A helical minibinder for a Bdellovibrionota Mrr domain protein

The starting design is a 64-residue minibinder whose two helices lie against the target, a restriction endonuclease type IV Mrr domain-containing protein from Bdellovibrionota. The target sequence may be just one domain of that protein.

Starting design: MRRRSRRRRRRYRRALRRALFAFIEAFEILLEDFSYMSDREAEALEDAFVQLRKRIRRLRRRLR

Target: MSSLVKKFVTSCTLTFKAFEHEVIISKNQSNMWNFMAVNKRKDKVYAVYCAPRLASAKALVKVAMKKVPPDARLVVVTSEFTIEEKMQAEQDGYTLVTLSLLSKYGTEMLDLRQRDGEEVSNLLSA

Co-folded model of the target and the binder:
């Protein structure tokens, strides 16, 4: 059980890192999110909650919304969601996306980092 | 000496850098706005990702 969730979380963190976010793993026992993602260049902070099966986690998402810092945005990453769940996310003000959608956008960045990571880092640092 | 070749490579590297930053910016827009996007807006964002991916791939080929 936790190894499947762990792989899901790992995939999410790799995608955020590929897009130049610093990932800070939550060690808090009351974890309502799995990690914080920080884009220092844009001064943006995200609390990322990985819920592979969103239907099983709806109450926890509501708690996360109440606990997320006011200067951070809650991002819920799931395997799939219904139209109702998307509408709820819009109403409540958090981002709801699938891991497959993030991977679709991130495939080029992930491939670049695997093949030419030092070169990519040098280009972005200049 | 190949001065034209070096200048061209610097231009391509700068263009690649700009395209990579634009790609990252598009990801940021996704994180901020996806739940509020109309279908039309989401399609436009995906088109931007596709066009940037094509440009990144072309620039990488030019630099190899």
């Amino acid at each position: 059980m936790s190894s499947l969730v762990k792989k899901f979380v790992t995939s999410c963190t790799l995608t955020f890192k590929a897009f130049e976010h610093e990932v800070i793993i939550s060690k808090n026992q009351s974890n309502m999110w799995n990690f914080m993602a920080v884009n220092k260049r844009k001064d943006k902070v995200y609390a990322v909650y990985c819920a592979p099966r969103l239907a099983s986690a709806k109450a926890l998402v509501k708690v996360a919304m109440k606990k997320v810092p006011p200067d951070a945005r809650l991002v819920v990453v799931t395997s799939e969601f219904t139209i109702e769940e998307k509408m709820q996310a819009e109403q409540d003000g958090y981002t709801l996306v699938t891991l497959s959608l993030l991977s679709k956008y991130g495939t080029e960045m992930l491939d670049l980092r695997q093949r030419d990571g030092e070169e990519v880092s040098n280009l972005l640092s200049a | 000496m190949r001065r034209r070749s070096r200048r061209r490579r610097r231009r391509y590297r700068r263009a690649l850098r700009r395209a990579l930053f634009a790609f990252i910016e598009a990801f940021e827009i996704l994180l901020e706005d996806f739940s509020y996007m109309s279908d039309r807006e989401a399609e436009a964002l995906e088109d931007a990702f596709v066009q940037l991916r094509k440009r990144i791939r072309r620039l990488r080929r030019r630099l190899r």

The binder's first helix makes most of the contacts, running from the target's Leu123 and Leu124, across Phe16 and Phe19, to the strands carrying Tyr46 and Thr95. The second follows the target's helical surface from Lys104 to Asp116. All structures and outcomes here are computed predictions, and real binding may differ. Each mutant carries several swaps in the binder and is compared with the current lead, initially the starting design.

The first mutant combines Phe21→Leu, Ile24→Thr, Leu30→Ala and Glu32→Phe. Phe21 and Ile24 share the target's Leu124, Leu30 rests on its Leu102 and Tyr105, and Glu32 pairs with its Lys44 and Tyr46. The predicted effect is strongly negative, and the binder cannot be placed reliably. Shrinking three hydrophobic side chains while removing a salt bridge probably takes away too much support.

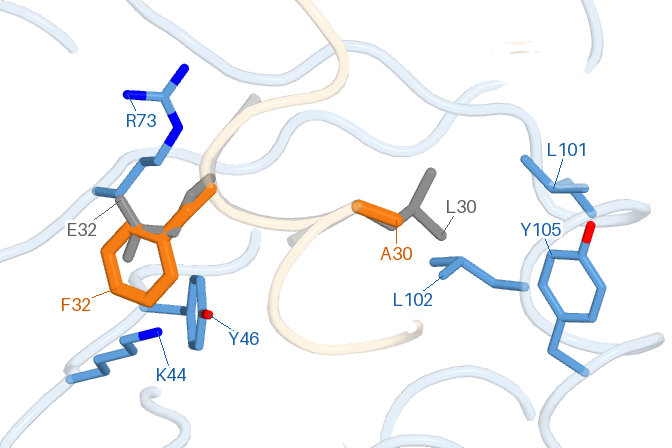
Glu32→Phe and Leu30→Ala near the target's Lys44, Tyr46, Leu102 and Tyr105, with old side chains gray, new ones orange and target residues blue. In every panel, a dashed line is a polar contact in that particular model; the text counts only contacts that most of the models share.

Phe49→Trp enlarges a ring that lies against the target's Tyr105, while Arg64→His changes a terminal residue with no steady partner. This pair is predicted to weaken binding greatly. Trp49 turns to the target's Glu108 and Leu112, hydrogen-bonding to the former, and His64 stays free. The binder's Arg53 now sits near the like-charged Arg115 of the target, so the larger ring may be shifting the second helix.

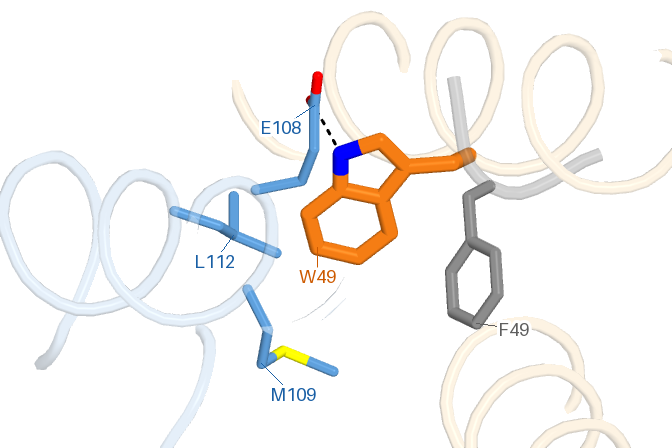
Phe49→Trp beside the target's Glu108, Met109 and Leu112, with the old binder laid onto the new pose.

Glu28→Leu, Leu31→Ile, Glu32→Ser and Phe49→Met come next. Glu28 hydrogen-bonds to the target's His21, Asn39 and Tyr46, a tyrosine that Leu31 and Glu32 also touch, and Phe49 meets its Tyr105. The mutant is predicted to be very harmful, and no dependable binding mode emerges. Losing both glutamates is a plausible cause, since leucine cannot accept their hydrogen bonds and serine is short and uncharged.

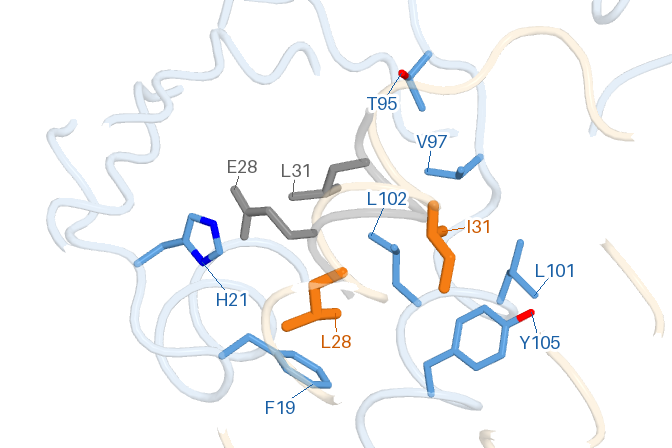
Leu31→Ile and Glu28→Leu overlaid on the lead's pose, near the target's Phe19, His21 and Thr95.

Another mutant has Leu16→Asp, Arg17→His, Leu20→Arg and Glu32→Tyr. The first three old residues gather around the target's Leu123 and Leu124, and Glu32 bridges to its Lys44. Predicted binding is much weaker. Asp16 pairs with the target's Arg115, His17 bonds to its Asp116, and Tyr32 leans on its Arg73. Arg20 reaches the target's Glu20, Asp116 and Glu118, but also approaches its positive Arg41 and Arg113. The new salt bridges apparently do not repay the lost grip on the leucines.

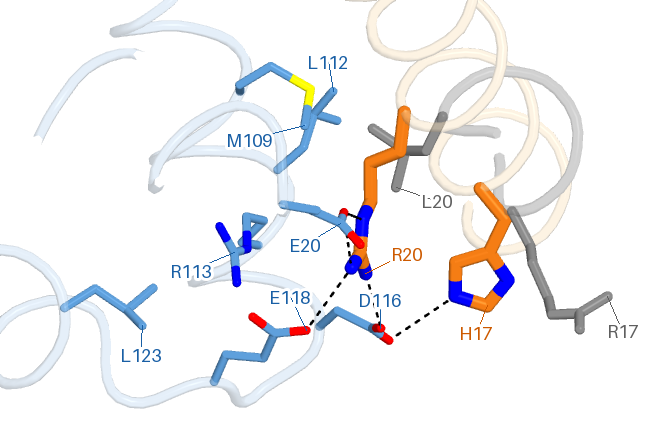
Leu20→Arg and Arg17→His among the target's Glu20, Arg113, Asp116, Glu118 and Leu123.

Glu32→Phe and Arg60→Asp each replace a salt-bridging residue: Glu32 pairs with the target's Lys44, and Arg60 with its Asp111 and Asp116. The predicted effect is heavily negative, with the binder's position left uncertain. Phenylalanine offers the lysine no counter-charge, and aspartate would face an already acidic patch, so either could be responsible.

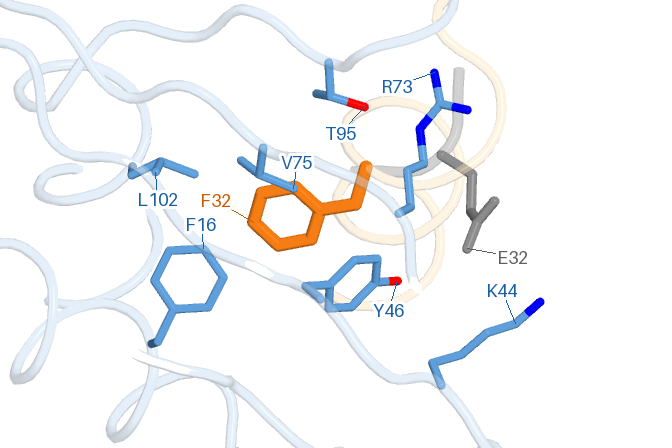
Glu32→Phe near the target's Lys44, Tyr46 and Arg73.

In the mutant with Arg17→His and Leu31→Tyr, the old arginine bonds to the backbone of the target's Leu123 and Ala126, and the old leucine nestles against its Phe16 and Tyr46. These swaps are predicted to weaken binding sharply, and they yield no reliable complex. Histidine may be too short for those backbone bonds, and tyrosine too bulky for the leucine's space.

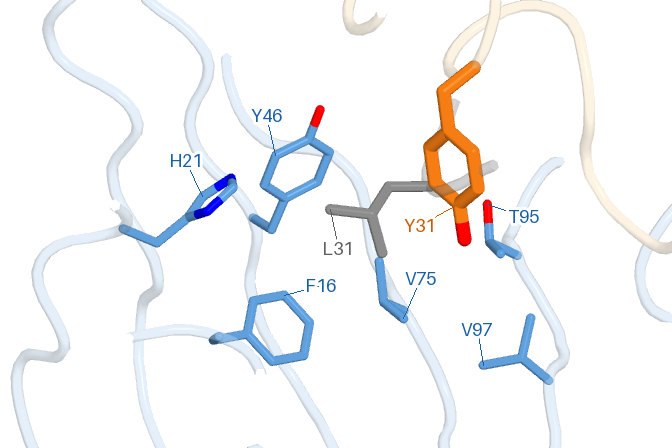
Leu31→Tyr overlaid on the lead's pose, among the target's Phe16, His21, Tyr46 and Val75.

Arg17→Phe and Leu31→Phe revisit those sites, joined by Phe49→His and Arg60→Met, where the old residues meet the target's Tyr105 and its Asp111 and Asp116, respectively. The set is predicted to be highly harmful. Again there is no trustworthy placement. Crowding by a ring at binder position 31 would fit this mutant and the previous one, but both also remove Arg17.

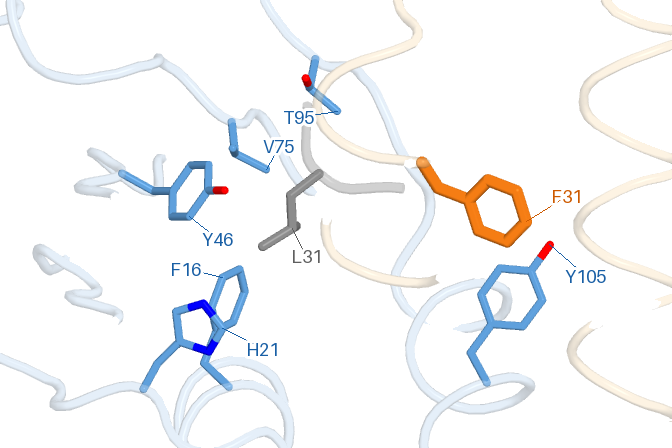
Leu31→Phe overlaid on the lead's pose, among the target's Phe16, His21, Tyr46 and Val75.

Ser35→Ile replaces a residue that hydrogen-bonds to the backbone of the target's Tyr94 and Leu96, and Arg60→Phe replaces the partner of its Asp111 and Asp116. A large loss of binding is predicted, without a settled pose. Isoleucine has no hydroxyl and may not fit so near the target's backbone, though the lost arginine could also contribute.

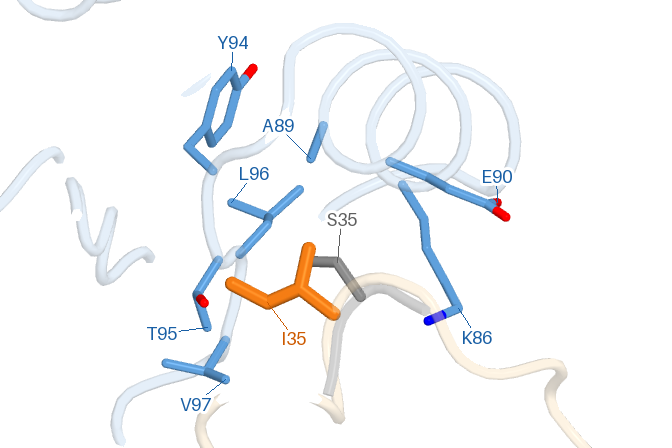
Ser35→Ile overlaid on the lead's pose, beside the target's Tyr94, Thr95 and Leu96.

Phe23→Met, Glu25→Tyr, Glu28→Lys and Arg64→His are tried together. Phe23 touches the target's Phe19, Glu108 and Met109, Glu25 pairs with its Lys42, Glu28 bonds to its His21, Asn39 and Tyr46, and Arg64 is free. The predicted effect is strongly negative, and the model finds no convincing arrangement. Removing two acids and adding a lysine probably suits this lysine-bearing part of the target poorly.

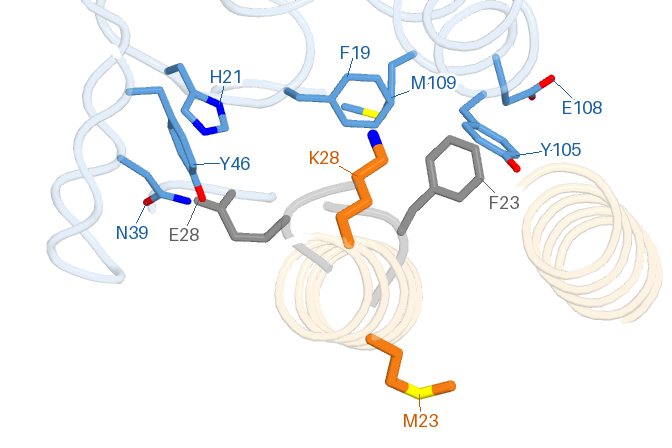
Glu28→Lys and Phe23→Met overlaid on the lead's pose, near the target's Phe19, His21, Asn39 and Tyr46.

A further mutant carries Leu31→Ile, Tyr36→Phe, Arg53→Asn and Arg60→Met. Leu31 sits against the target's Phe16 and Tyr46, Tyr36 against its Glu90 and Arg53 against its Glu108, while Arg60 bridges to its Asp111 and Asp116. The combination is predicted to strengthen binding and becomes the current lead. Ile31 keeps both aromatic neighbors, Phe36 adds the target's Gly93, Asn53 hydrogen-bonds to its Glu108, and Met60 lies along its Asp116. The binder's Glu32 also gains a salt bridge with the target's Arg73, and its Ile56 reaches the target's Leu112. A closer overall fit may explain the gain, but no single swap can be credited.

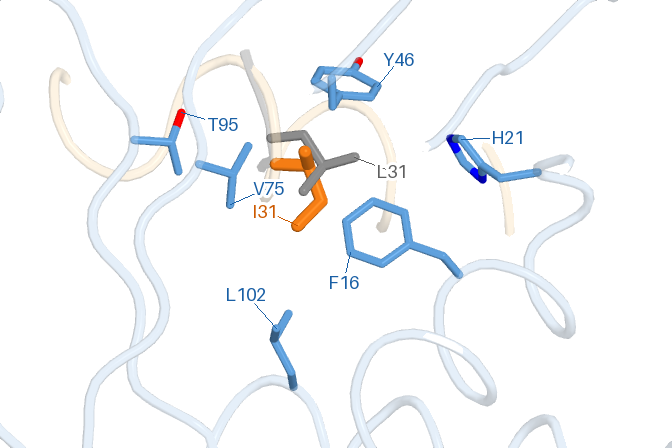
Leu31→Ile among the target's Phe16, Tyr46, Val75 and Thr95.

On this lead, Leu20→Ala trims a side chain now touching the target's Leu123, and Val50→Asp alters one with no steady contact. The pair is predicted to be very harmful. Ala20 only grazes the target's Leu124, and the binder's Arg13 loses its hold on the target's Glu119 and Leu123. Asp50 takes over the salt bridge to the target's Lys104 from the binder's Glu46. The smaller residue at position 20 may loosen that end of the first helix.

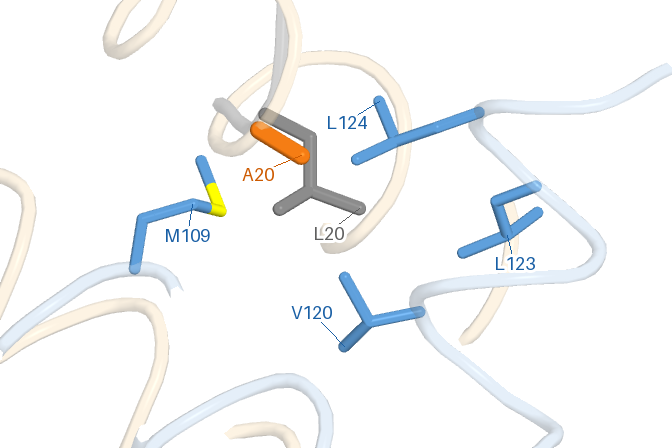
Leu20→Ala near the target's Met109, Val120, Leu123 and Leu124.

Leu20→Phe, Phe21→Leu, Glu46→Pro and Phe49→Asn span both helices. The old residues contact, in order, the target's Leu123, its Arg41 and Leu124, its Lys104 and its Tyr105. The mutant is predicted to weaken binding severely and cannot be docked with confidence. Proline may disrupt the second helix, and asparagine is a poor substitute for a ring lying against tyrosine.

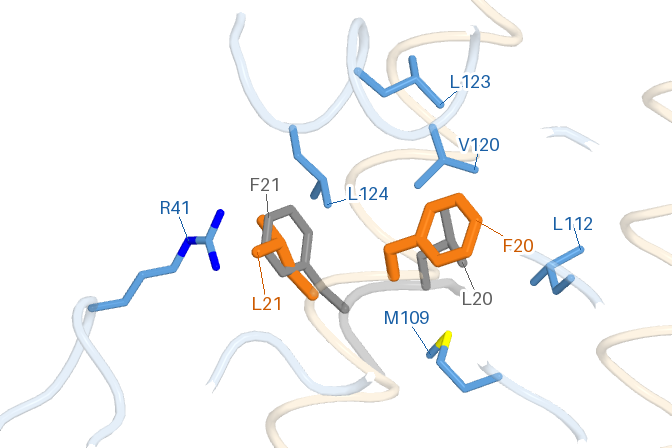
Leu20→Phe and Phe21→Leu near the target's Arg41, Leu123 and Leu124.

Glu25→Asp shortens the partner of the target's Lys42, and Glu28→His changes the residue bonded to its His21, Asn39 and Tyr46. Here the predicted effect is negative. Asp25 keeps the salt bridge, and His28 keeps the bonds to His21 and Asn39 but touches Tyr46 without bonding to it. The binder's Glu32 also lets go of the target's Arg73 and Thr95, suggesting that histidine only partly sustains this polar network.

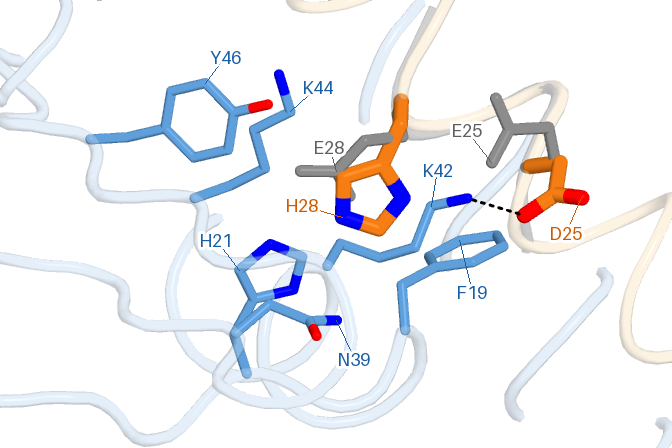
Glu28→His and Glu25→Asp beside the target's His21, Asn39, Lys42 and Tyr46.

The next mutant has Leu20→Phe, Phe27→Trp, Glu28→Ile and Asn53→Leu. Leu20 touches the target's Leu123, and Phe27 sits among its Thr15, Phe16, Phe19 and His21. Glu28 bonds to that histidine and its neighbors, and Asn53 to the target's Glu108. Binding is predicted to fall steeply, and no pose is well supported. The larger rings may crowd the interface, while isoleucine and leucine give up side-chain hydrogen bonds.

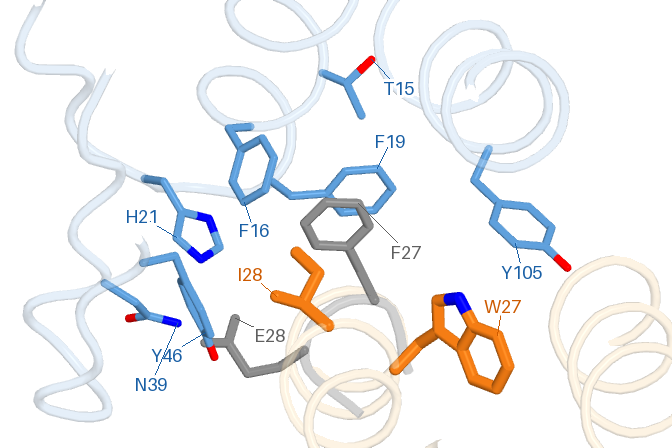
Glu28→Ile and Phe27→Trp overlaid on the lead's pose, near the target's Phe16, Phe19, His21 and Tyr46.

Phe34→Tyr adds a hydroxyl to a ring touching the target's Val97 and Leu101, and Val50→Asp again puts an acid where valine has no steady partner. This pair is predicted to be helpful, and both swaps pass into the current lead. Tyr34 stays on Leu101, and Asp50 replaces the binder's Glu46 as partner to the target's Lys104. Trading one salt bridge for another does not clearly explain the gain. Since Asp50 is tolerated here, Leu20→Ala is the likelier cause of the earlier loss.

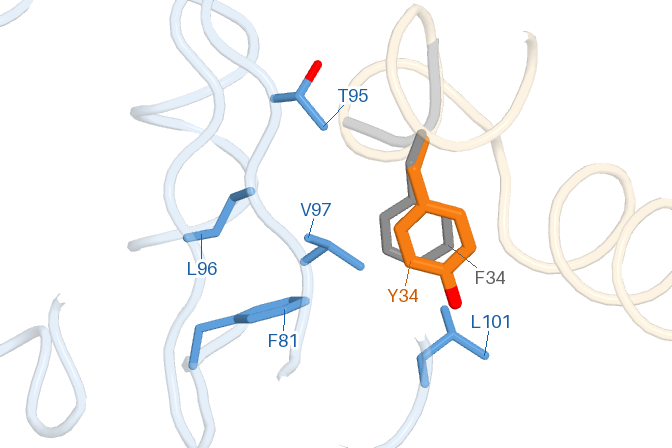
Phe34→Tyr near the target's Phe81, Val97 and Leu101.

Phe27→Leu, Glu32→Asp, Phe36→Leu and Glu46→Ile follow. Phe27 is surrounded by the target's Thr15, Phe16, Phe19, His21 and Leu102, and Glu32 bridges to its Lys44 and Arg73. Phe36 covers its Glu90 and Gly93, while Glu46 just brushes its Leu101 and Tyr105. The predicted effect is markedly negative. Leu27 retains only Phe19, Asp32 loses the salt bridge to Arg73, and Leu36 keeps only Glu90, although Ile46 settles against Leu101. The smaller side chains probably leave the core underfilled and the polar links short of reach.

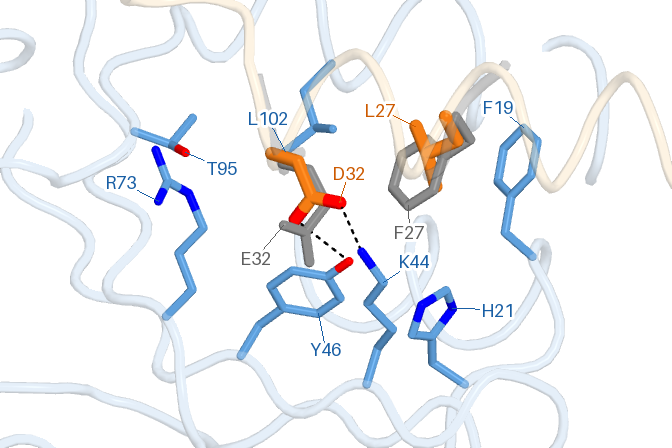
Glu32→Asp and Phe27→Leu near the target's Phe19, Lys44, Tyr46 and Arg73.

Ile24→Asp charges a position lying against the target's Met109 and Leu124, and Met60→Arg restores arginine where methionine touches its Leu112 and Asp116. Together they are predicted to weaken binding. Asp24 turns to the target's Arg41 and Lys42, and Arg60 bonds to the backbone of its Leu112 without regaining the original salt bridges. The binder's Leu16 and Arg17 lose links to the target's Leu123, suggesting that the first helix slides off its hydrophobic footing.

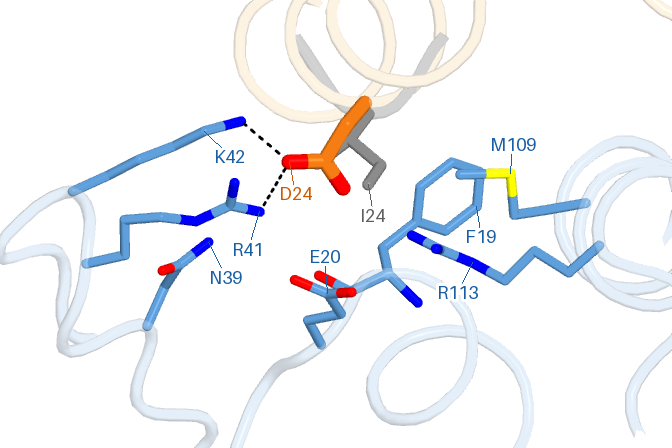
Ile24→Asp near the target's Phe19, Arg41, Lys42 and Met109.

The best design overall carries Leu31→Ile, Phe34→Tyr, Tyr36→Phe, Val50→Asp, Arg53→Asn and Arg60→Met. It is predicted to bind far better than the starting design, with a confidently modelled interface.

Final design: MRRRSRRRRRRYRRALRRALFAFIEAFEILIEDYSFMSDREAEALEDAFDQLNKRIRRLMRRLR

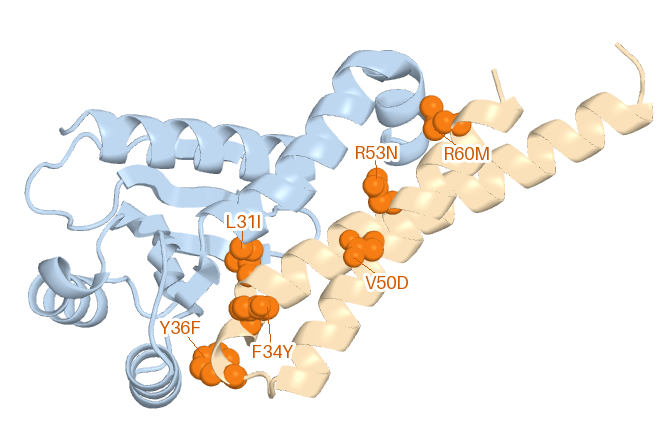
The final complex, with the target pale blue, the binder pale orange and side chains that differ from the start as orange spheres.

With every swap tested in company, individual preferences remain inferences. The predictions favor a hydrophobic face on the binder's first helix: Leu16, Leu20, Phe21 and Ile24 over the target's Leu123, Leu124 and Met109, and Phe23, Phe27 and Ile31 around its Phe16 and Phe19. Beside this face they favor glutamates at binder positions 28 and 32 for the target's His21, Asn39, Lys44, Tyr46 and Arg73, and an acid at 25 for its Lys42. The binder's Arg17 and Ser35 supply bonds to the target's backbone, with rings at 34 and 36 covering the target's Leu101 and Glu90.

On the second helix, the favored set is Phe49 against the target's Tyr105, Asp50 for its Lys104, Asn53 and Arg57 for its Glu108, and Ile56 and Met60 over its Leu112. The predictions argue against rings at binder position 31, resizing residues 20, 27 or 49, and replacing Glu28 or Glu32. They also disfavor charging the hydrophobic face, even where that creates new salt bridges.